# Editing an antibody against an archaeal flagellar protein

The target is putative archaeal flagellar protein D/E from Halolamina pelagica, possibly just one domain of it: MLLETIPDGYAGEVLVMEWLATLMERSGPAGAFRAVDYYENVGWISPTVEQRLVDVIGGPALDVFVDPTQPREPTAEEHAVSHEYLRVMARMNEI

The starting antibody Fv, numbered sequentially along each chain (H: marks heavy-chain residues, L: light-chain residues, and target residues have no prefix): VH: QVQLQQSGPGLVKPSGTLSLTCAVSGASITDVALWSWVRQSPGRGLEWIGGIYYPGGTLYSPSLKSRVTMSVDQPKNQFSLHLTSVTAADTAVYYCARESQLGPYWGQGTLVTVSS VL: DIQLTQSPSSLSVSVGDRVTITCRASQAINYLLAWYQQKPGKAPKLLLYAASYLDSGVPSRFSGSGSGTDFTLTISSLQPEDFATYYCQHSSGYTFFGGGTKVEIK

Structure prediction before any mutation:
């Protein structure tokens, strides 16, 4: 398990918003939901983190322009970006 | 304590293949982590070669992608680097690394010289 | 493809000096920027991650700031053990390093 919980406070909120905005711009909401489900299945995130991320993607707090001509499956590069955000947040929890 | 022990030949002939192995102790190669290779040429800076975002996939530096492969040997708890068609420009100190929630762990470094 | 340009490439300083090193990205990047310290014959050591967060055990004289394209590492009062080469690093799946800044004794 890489990330059990999102770091408390503003730092966790900023990183989640930045990360999910990036993911949704490339893959759209459907791609982002599939990516987050995949991350829980492979043990990158806990079910608690997954539920929080699903709520952010589906909620009004994150309003991201999605290129209507380019929604697609997340690429290996986009998954590697996700992995990086998760490692950074996990390190913040270990302080 | 996680430790990374590098092995492999320090001298490679031009046009040959550079092969290095990183043995992991204190952690499993199947742990969720980034497993990477970085090199540093004499008088030059650090250059990322590639990483395994376990589980999930592998990315290689665009400048090296055509010549590089990385692999995991799960039974031996090791990961490896192969770089083909080497030239003198590939002479460098090579490092393996592991990153997870506890930050990066680096191997000891291996100087690889490409010379006739 | 992102290039990180560090300035200066080297500097000659005295113990107690304030040191500022800059890292400029070729395009706007997120906060996933790290700073490493490397001494001769040793693997790099992580100093800061996420632009401004100190790694465990790093002295408070080190600080980082910046966003977008311009990032800085500051050593508020240089100590003898701080003579080293410093690298910035950005990761966006692919990892990019700056060219390094050698901090040496005047």
């Amino acid at each position: 398990m890489l990330l059990e919980t999102i770091p408390d406070g503003y730092a966790g909120e900023v990183l989640v918003m930045e990360w999910l905005a990036t993911l949704m711009e490339r893959s759209g909401p459907a791609g982002a939901f599939r990516a987050v489900d995949y991350y829980e299945n492979v043990g990158w995130i806990s079910p608690t983190v997954e539920q929080r991320l699903v709520d952010v993607i589906g909620g009004p707090a994150l309003d991201v322009f999605v290129d209507p001509t380019q929604p697609r499956e997340p690429t290996a590069e986009e998954h590697a970006v996700s992995h990086e955000y998760l490692r950074v947040m996990a390190r913040m929890n270990e302080i | 304590q996680v430790q990374l022990q590098q092995s492999g030949p320090g001298l490679v002939k031009p046009s040959g293949t550079l092969s290095l192995t990183c043995a992991v102790s204190g952690a499993s190669i199947t742990d969720v982590a980034l497993w990477s290779w970085v090199r540093q040429s004499p008088g030059r800076g650090l250059e990322w070669i590639g990483g395994i975002y376990y589980p999930g996939g592998t990315l290689y530096s665009p400048s090296l992608k055509s010549r590089v492969t990385m692999s995991v040997d799960q039974p031996k708890n090791q990961f490896s680097l192969h770089l083909t068609s080497v030239t003198a420009a590939d002479t460098a100190v090579y490092y393996c690394a592991r990153e997870s929630q506890l930050g990066p762990y680096w191997g000891q470094g291996t100087l690889v010289t490409v010379s006739s | 493809d992102i290039q990180l340009t560090q300035s200066p490439s080297s500097l000659s300083v005295s113990v107690g000096d304030r040191v500022t090193i800059t890292c400029r990205a070729s395009q706007a990047i997120n906060y996933l920027l790290a700073w490493y310290q490397q001494k001769p014959g040793k693997a790099p050591k992580l100093l800061l991650y996420a632009a401004s967060y100190l790694d465990s055990g790093v002295p408070s004289r080190f600080s980082g700031s910046g966003s977008g394209t311009d990032f800085t590492l500051t050593i508020s009062s240089l100590q003898p053990e701080d003579f080293a080469t410093y690298y910035c690093q950005h990761s966006s799946g692919y990892t990019f390093f700056g060219g390094g800044t050698k901090v040496e004794i005047k």

All structures and binding changes here are computed predictions, not experimental observations.

## 1. What happens with H:tyrosine 54 to tryptophan and H:proline 104 to aspartate?

Result: The pair is predicted to be helpful and becomes the parent, the design that further edits build on.

In CDR-H2, H:Tyr54 only grazes the target's Trp44 and His83, whereas H:Trp54 makes a backbone hydrogen bond with His83. Position 104 in CDR-H3 stays at the fringe of Arg91. The new bond is a plausible explanation, but neither edit is tested alone.

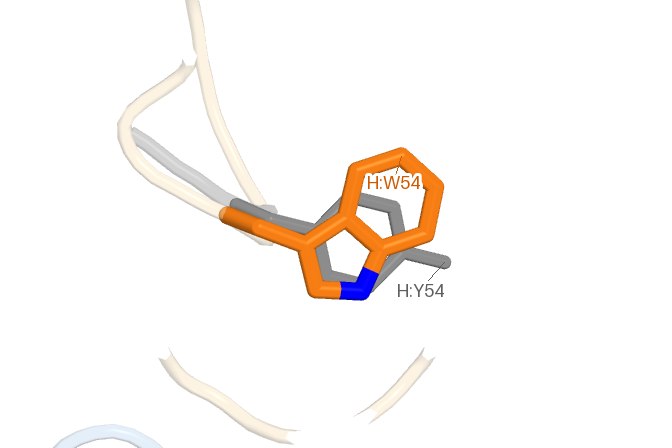
H:tyrosine 54 to tryptophan, with the old side chain gray and the new one orange; target residues, blue in other close-ups, are too distant to appear. The close-ups each come from a single predicted structure, whose polar contacts are dashed; the text follows the consensus of the predictions, so the two can differ.

## 2. What does L:asparagine 30 to tyrosine do?

Result: This edit is expected to reduce affinity, so the parent stays.

L:Asn30 in CDR-L1 rests against Glu18 and hydrogen-bonds to Tyr85. Tyrosine keeps only the Glu18 contact, and the bond between H:Pro55 and Trp44 also disappears. A short amide seems better placed to meet Tyr85 than a long aromatic side chain.

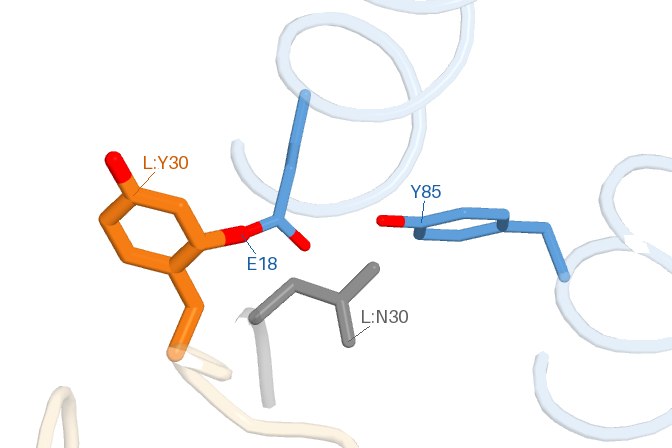
L:asparagine 30 to tyrosine, beside Glu18 and Tyr85.

## 3. How about H:leucine 34 to glutamate with L:leucine 54 to tyrosine?

Result: Together they are predicted to be very harmful and are discarded.

H:Leu34 in CDR-H1 lies against Arg87. Glutamate forms a salt bridge there but also approaches the negative Glu84, and repulsion may outweigh the gain. In CDR-L2, position 54 loses its faint touch on Ile95. H:Trp54 gains a backbone bond to Trp44 while H:Pro55 loses its own.

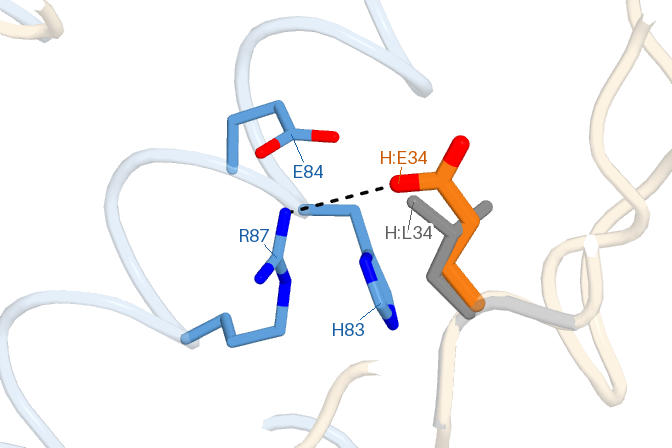
H:leucine 34 to glutamate, with His83, Glu84 and Arg87.

## 4. What comes of H:proline 55 to isoleucine and L:serine 91 to alanine?

Result: Affinity is expected to fall sharply, and the parent stands.

In the parent, H:Pro55 in CDR-H2 nestles against Val42 and Trp44, with a backbone bond to the latter. L:Ser91 in CDR-L3 hydrogen-bonds to Glu84. The variant cannot be placed reliably on the target, so its contacts are unknown. Losing either proline's rigidity or serine's hydroxyl could matter.

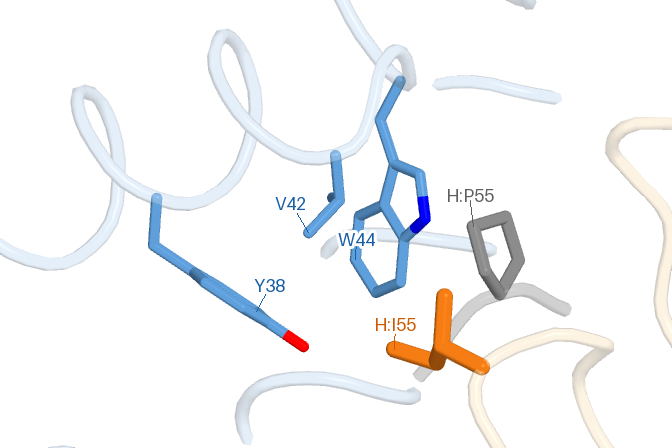
H:proline 55 to isoleucine, overlaid on the parent's pose near Tyr38, Val42 and Trp44.

## 5. What about H:glycine 103 to proline and L:serine 91 to arginine?

Result: The combination is predicted to be harmful and is dropped.

L:Arg91 replaces serine's hydrogen bond to Glu84 with a salt bridge, but sits near the target's positive Arg87. H:Pro103 in CDR-H3 loses glycine's slight contact with the target's Arg91. H:Asp104 gains salt bridges to both target arginines, yet H:Leu34 leaves Arg87 and H:Pro55 loses its Trp44 bond. The added charge pairs apparently fail to offset the repulsion and rearrangement.

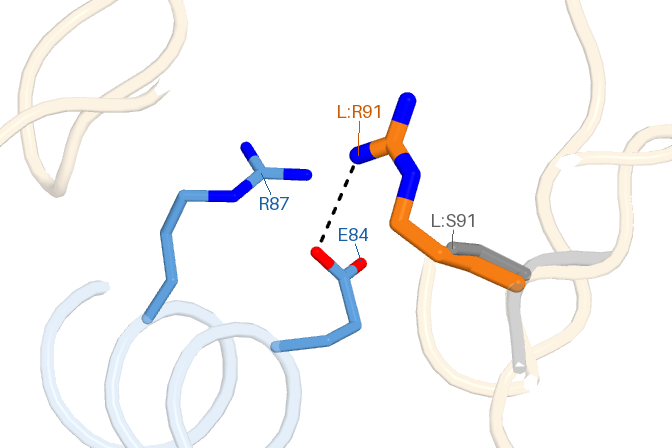
L:serine 91 to arginine, with Glu84 and Arg87.

## 6. How do H:tyrosine 53 to isoleucine and L:tyrosine 94 to glutamine fare?

Result: They are expected to reduce affinity greatly, and neither is kept.

H:Ile53 in CDR-H2 retains tyrosine's contacts with Ala80 and His83 and adds Trp44 and His79. In CDR-L3, glutamine only skims Glu77, which L:Tyr94 leans on. H:Leu34 loses Arg87, H:Pro55 loses its Trp44 bond, and H:Arg98 ends up near the like-charged Arg87. Touching more residues need not mean fitting better.

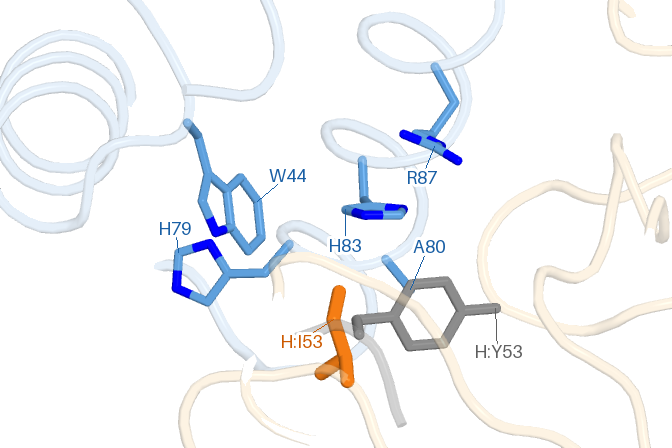
H:tyrosine 53 to isoleucine, among Trp44, His79, Ala80, His83 and Arg87.

## 7. What follows from H:aspartate 104 to arginine and L:tyrosine 94 to arginine?

Result: This pair is predicted to be strongly harmful, leaving the parent unchanged.

No dependable pose emerges. L:Arg94 might in principle pair with Glu77, but it removes the ring that rests there. H:Arg104 puts a positive charge at a position bordering the target's Arg91. Either could contribute.

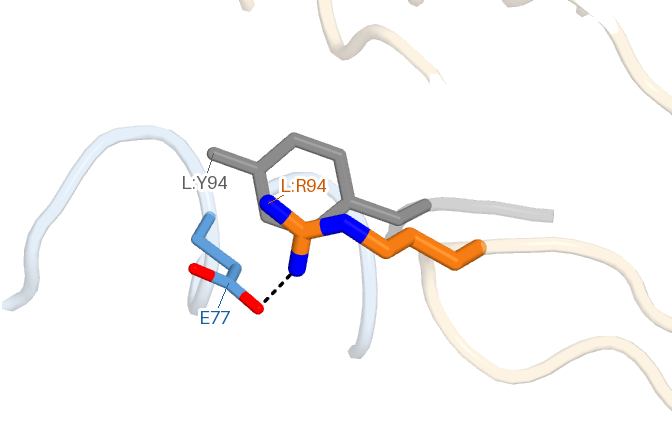
L:tyrosine 94 to arginine, beside Glu77.

## 8. What is the effect of L:leucine 32 to threonine with L:serine 91 to arginine?

Result: A large loss of affinity is expected, so both are set aside.

L:Leu32 in CDR-L1 covers Glu84, Tyr85 and Val88, a patch that smaller, more polar threonine probably fills less well. L:Arg91 again removes the hydroxyl that bonds to Glu84. The variant's placement is too uncertain to say more.

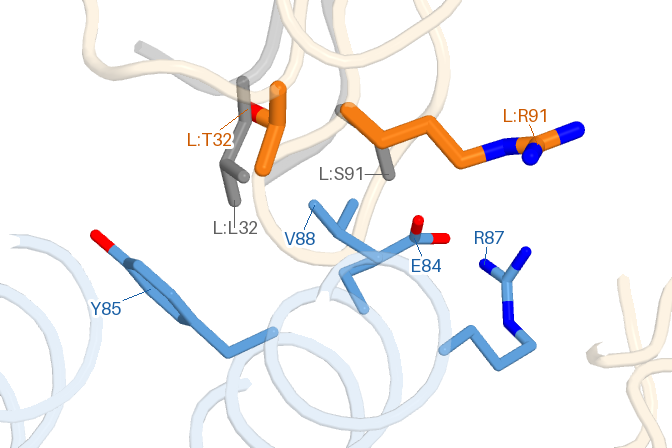
L:leucine 32 to threonine and L:serine 91 to arginine, with Glu84, Tyr85, Arg87 and Val88.

## 9. What does H:leucine 34 to tyrosine do?

Result: The edit is predicted to be helpful and joins the parent.

Tyrosine lies against Arg87 as leucine does. An aromatic ring suits arginine's flat, positive end, without bringing a negative charge near Glu84. Meanwhile H:Tyr53 gains contacts with Trp44 and His79 and a hydrogen bond to the backbone of Ala76. Part of the benefit may therefore come from seating CDR-H2 better.

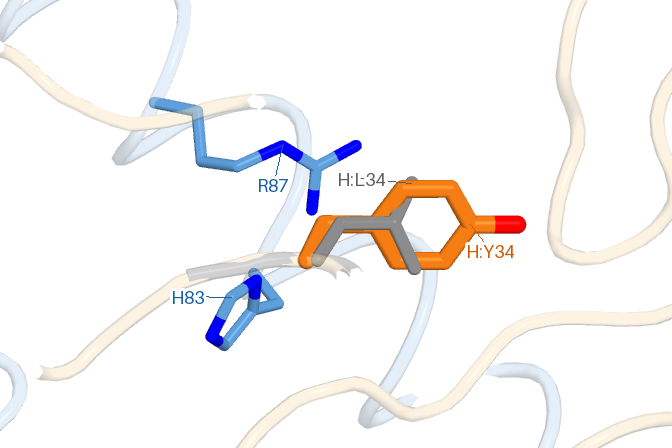
H:leucine 34 to tyrosine, with His83 and Arg87.

## 10. How about H:alanine 33 to glycine and H:glycine 56 to serine?

Result: These edits are expected to reduce affinity and are not retained.

Position 33 in CDR-H1 brushes His83 either way. H:Ser56 in CDR-H2 meets Tyr38 and Trp44 more fully than glycine does. However, H:Trp54 switches its backbone bond from His83 to Trp44, and H:Pro55 loses its bond to Trp44. The closer contact may come at the expense of loop geometry.

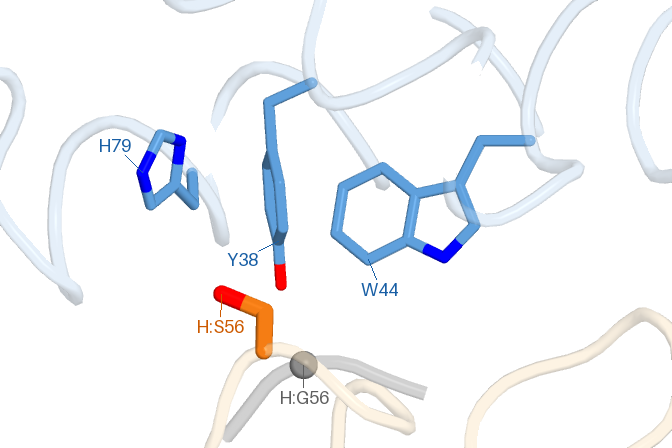
H:glycine 56 to serine, near Tyr38, Trp44 and His79.

## 11. What happens with H:tyrosine 53 to isoleucine and L:asparagine 30 to tryptophan?

Result: The prediction is that they are very harmful, and the parent remains.

Isoleucine keeps Trp44, Ala80 and His83 but loses His79 and, lacking a hydroxyl, the Ala76 bond. L:Trp30 touches Glu18 but misses the Tyr85 bond, just as tyrosine does in round 2. The H:Trp54 bond to His83 and the H:Glu99 salt bridge to Arg87 also vanish. Both edited sites seem to need a well-placed polar group.

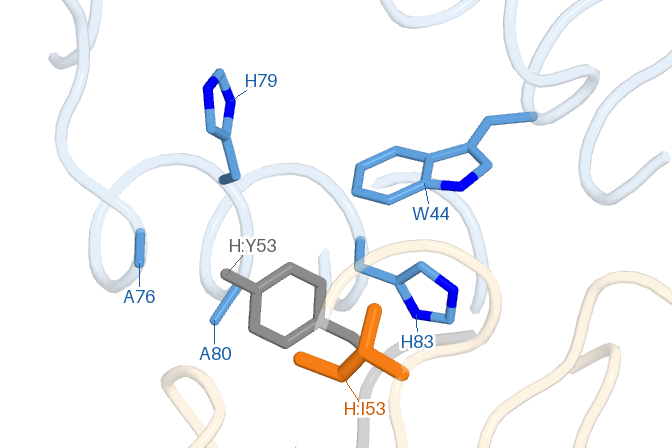
H:tyrosine 53 to isoleucine, with Trp44, Ala76, His79, Ala80 and His83.

## 12. What comes of H:glutamine 101 to methionine and L:glycine 93 to histidine?

Result: Expected affinity drops steeply, and the pair is discarded.

H:Gln101 in CDR-H3 touches Leu2 and Ala90, while L:Gly93 in CDR-L3 skirts Glu77, Ala80 and Val81. Histidine might crowd that helix, and methionine gives up a polar tip. With no trustworthy pose, the cause stays open.

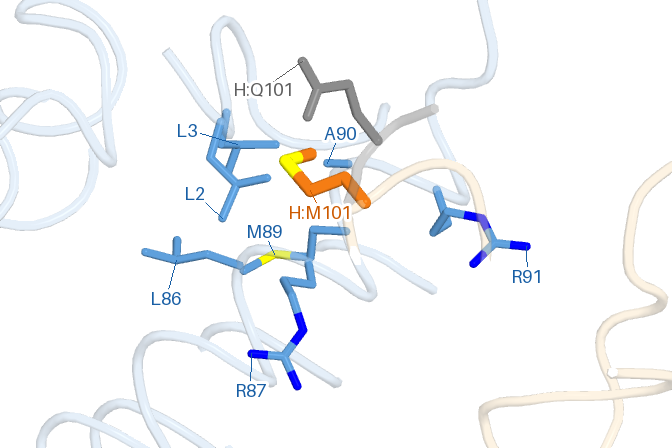
H:glutamine 101 to methionine, overlaid on the parent's pose near Leu2, Arg87, Ala90 and Arg91.

## 13. How do H:tyrosine 34 to serine and H:proline 55 to asparagine fare?

Result: They are predicted to be severely harmful, so the parent carries on.

The edits remove the ring against Arg87 and the proline against Trp44. Small polar side chains probably replace neither surface well, though the variant's position on the target is too uncertain to check.

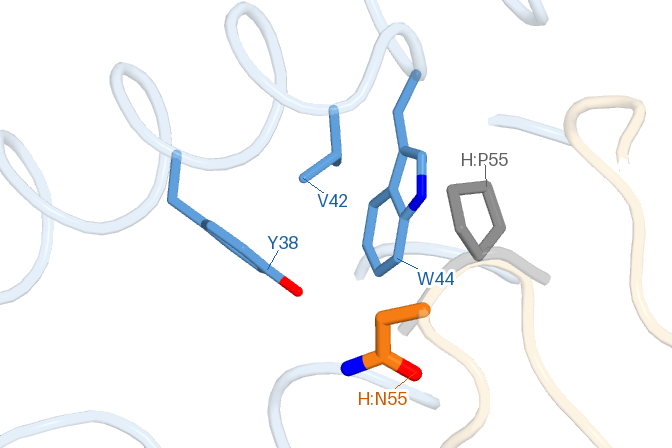
H:proline 55 to asparagine, overlaid on the parent's pose near Tyr38, Val42 and Trp44.

## 14. What about H:glutamine 101 to lysine and L:tyrosine 31 to arginine?

Result: The pair is expected to enhance affinity and forms the new parent.

H:Lys101 keeps Ala90, trades Leu2 for Glu94 and adds a backbone bond with the target's Arg91. In CDR-L1, L:Arg31 preserves tyrosine's Val14 contact and backbone bond with Glu18, then adds contact with Leu15 and a salt bridge to Glu18. H:Val32 also reaches His83. Both long, positive side chains lie beside glutamates, so either or both may help.

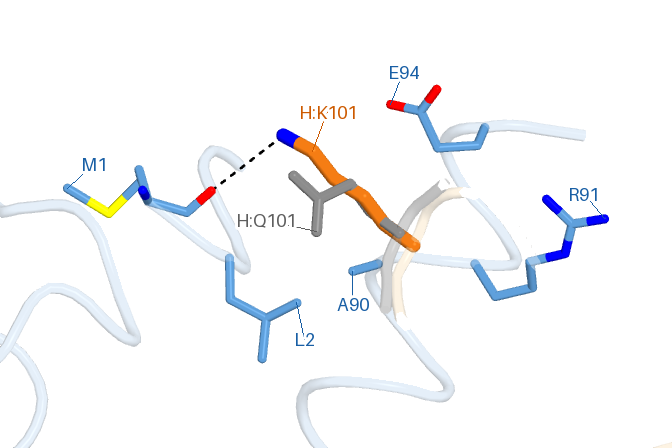
H:glutamine 101 to lysine, with Met1, Leu2, Ala90, Arg91 and Glu94.

## 15. What follows from H:tyrosine 34 to leucine and H:proline 55 to glycine?

Result: This combination is predicted to be highly harmful and is dropped.

H:Leu34 leaves Arg87 and merely grazes His83 and Glu84. H:Gly55 makes a backbone bond with Tyr38 but gives up Trp44, which H:Trp54 now bonds to instead. H:Tyr53 loses His79 and its Ala76 bond, both gained in round 9. Glycine's flexibility may further unsettle the loop.

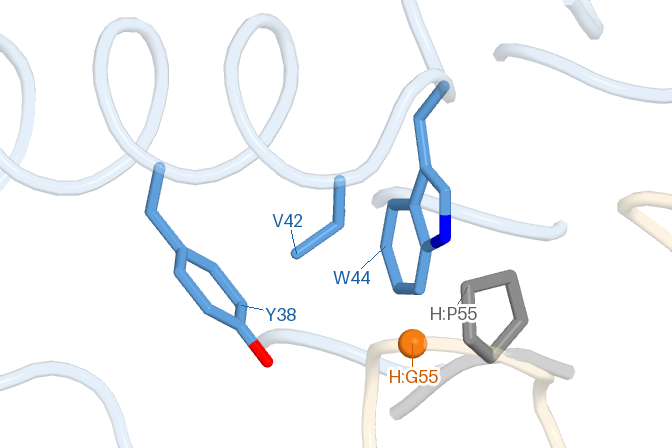
H:proline 55 to glycine, with Tyr38, Val42 and Trp44.

## 16. What is the effect of H:glutamate 99 to arginine with L:arginine 31 to tyrosine?

Result: The edits are expected to reduce affinity, and the parent holds.

H:Glu99 in CDR-H3 forms a salt bridge with Arg87. Arginine pairs with Glu84 instead but sits against the like-charged Arg87, which H:Tyr34 no longer covers. Restoring L:Tyr31 forfeits Leu15 and the Glu18 salt bridge. Both edits plausibly worsen the charge match.

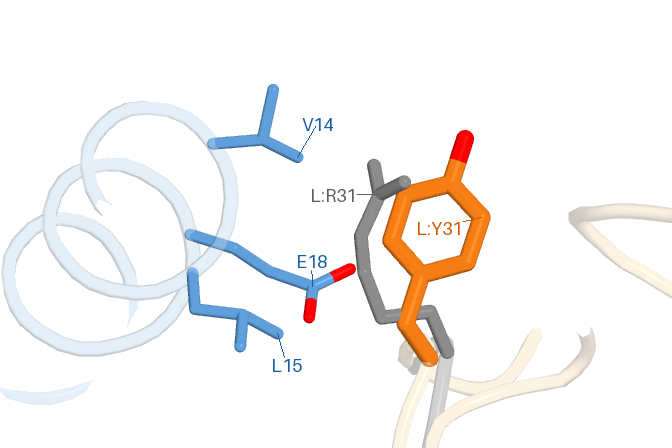
L:arginine 31 to tyrosine, with Val14, Leu15 and Glu18.

## 17. What happens with H:tyrosine 34 to leucine and H:proline 55 to serine?

Result: They are predicted to be very harmful, and neither is adopted.

Leucine only skims His83 and Arg87, and serine finds no lasting target contact. H:Tyr53 again loses His79 and its Ala76 bond. That repeat suggests H:Tyr34 supports H:Tyr53, although the proline edit could share responsibility.

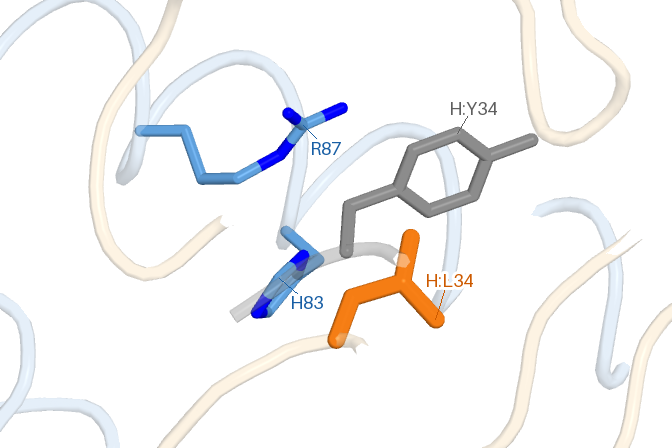
H:tyrosine 34 to leucine, with His83 and Arg87.

## What does this target want from a binder?

The best design comes from round 14. It carries H:Tyr34, H:Trp54, H:Lys101, H:Asp104 and L:Arg31, has a confidently modelled interface, and is predicted to bind far better than the start.

Its sequence is: VH: QVQLQQSGPGLVKPSGTLSLTCAVSGASITDVAYWSWVRQSPGRGLEWIGGIYWPGGTLYSPSLKSRVTMSVDQPKNQFSLHLTSVTAADTAVYYCARESKLGDYWGQGTLVTVSS VL: DIQLTQSPSSLSVSVGDRVTITCRASQAINRLLAWYQQKPGKAPKLLLYAASYLDSGVPSRFSGSGSGTDFTLTISSLQPEDFATYYCQHSSGYTFFGGGTKVEIK

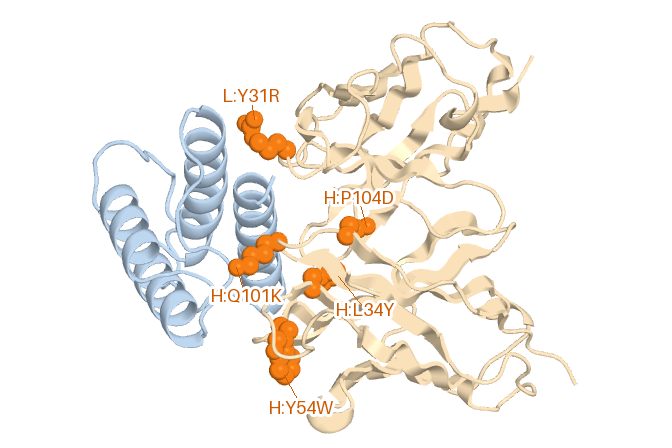
The final complex, with the target pale blue, the binder pale orange and side chains that differ from the start as orange spheres.

The predictions favor an aromatic ring at H:34 and a negative charge at H:99, both against Arg87. In CDR-H2, they favor H:Tyr53 reaching the Ala76 backbone, H:Trp54 bonding with His83, and rigid H:Pro55 against Trp44. Every proline replacement there fares much worse, though always alongside another edit.

Long, positive side chains are favored at L:31 beside Glu18 and at H:101 beside Glu94, with the credit undivided. The light chain also supplies a short amide at L:30 for Tyr85, a leucine at L:32 for Tyr85 and Val88, and a tyrosine at L:94 for Glu77. Never edited, L:Tyr49 and L:Tyr53 meet the surface around Met92, and L:Asp55 pairs with the target's Arg91.

The predictions disfavor bulky rings at L:30, small side chains at H:34 and edits that disturb the CDR-H2 backbone bonds. They also caution against new charges near Glu84 and Arg87, where the modelled salt bridges to one come with repulsion from the other.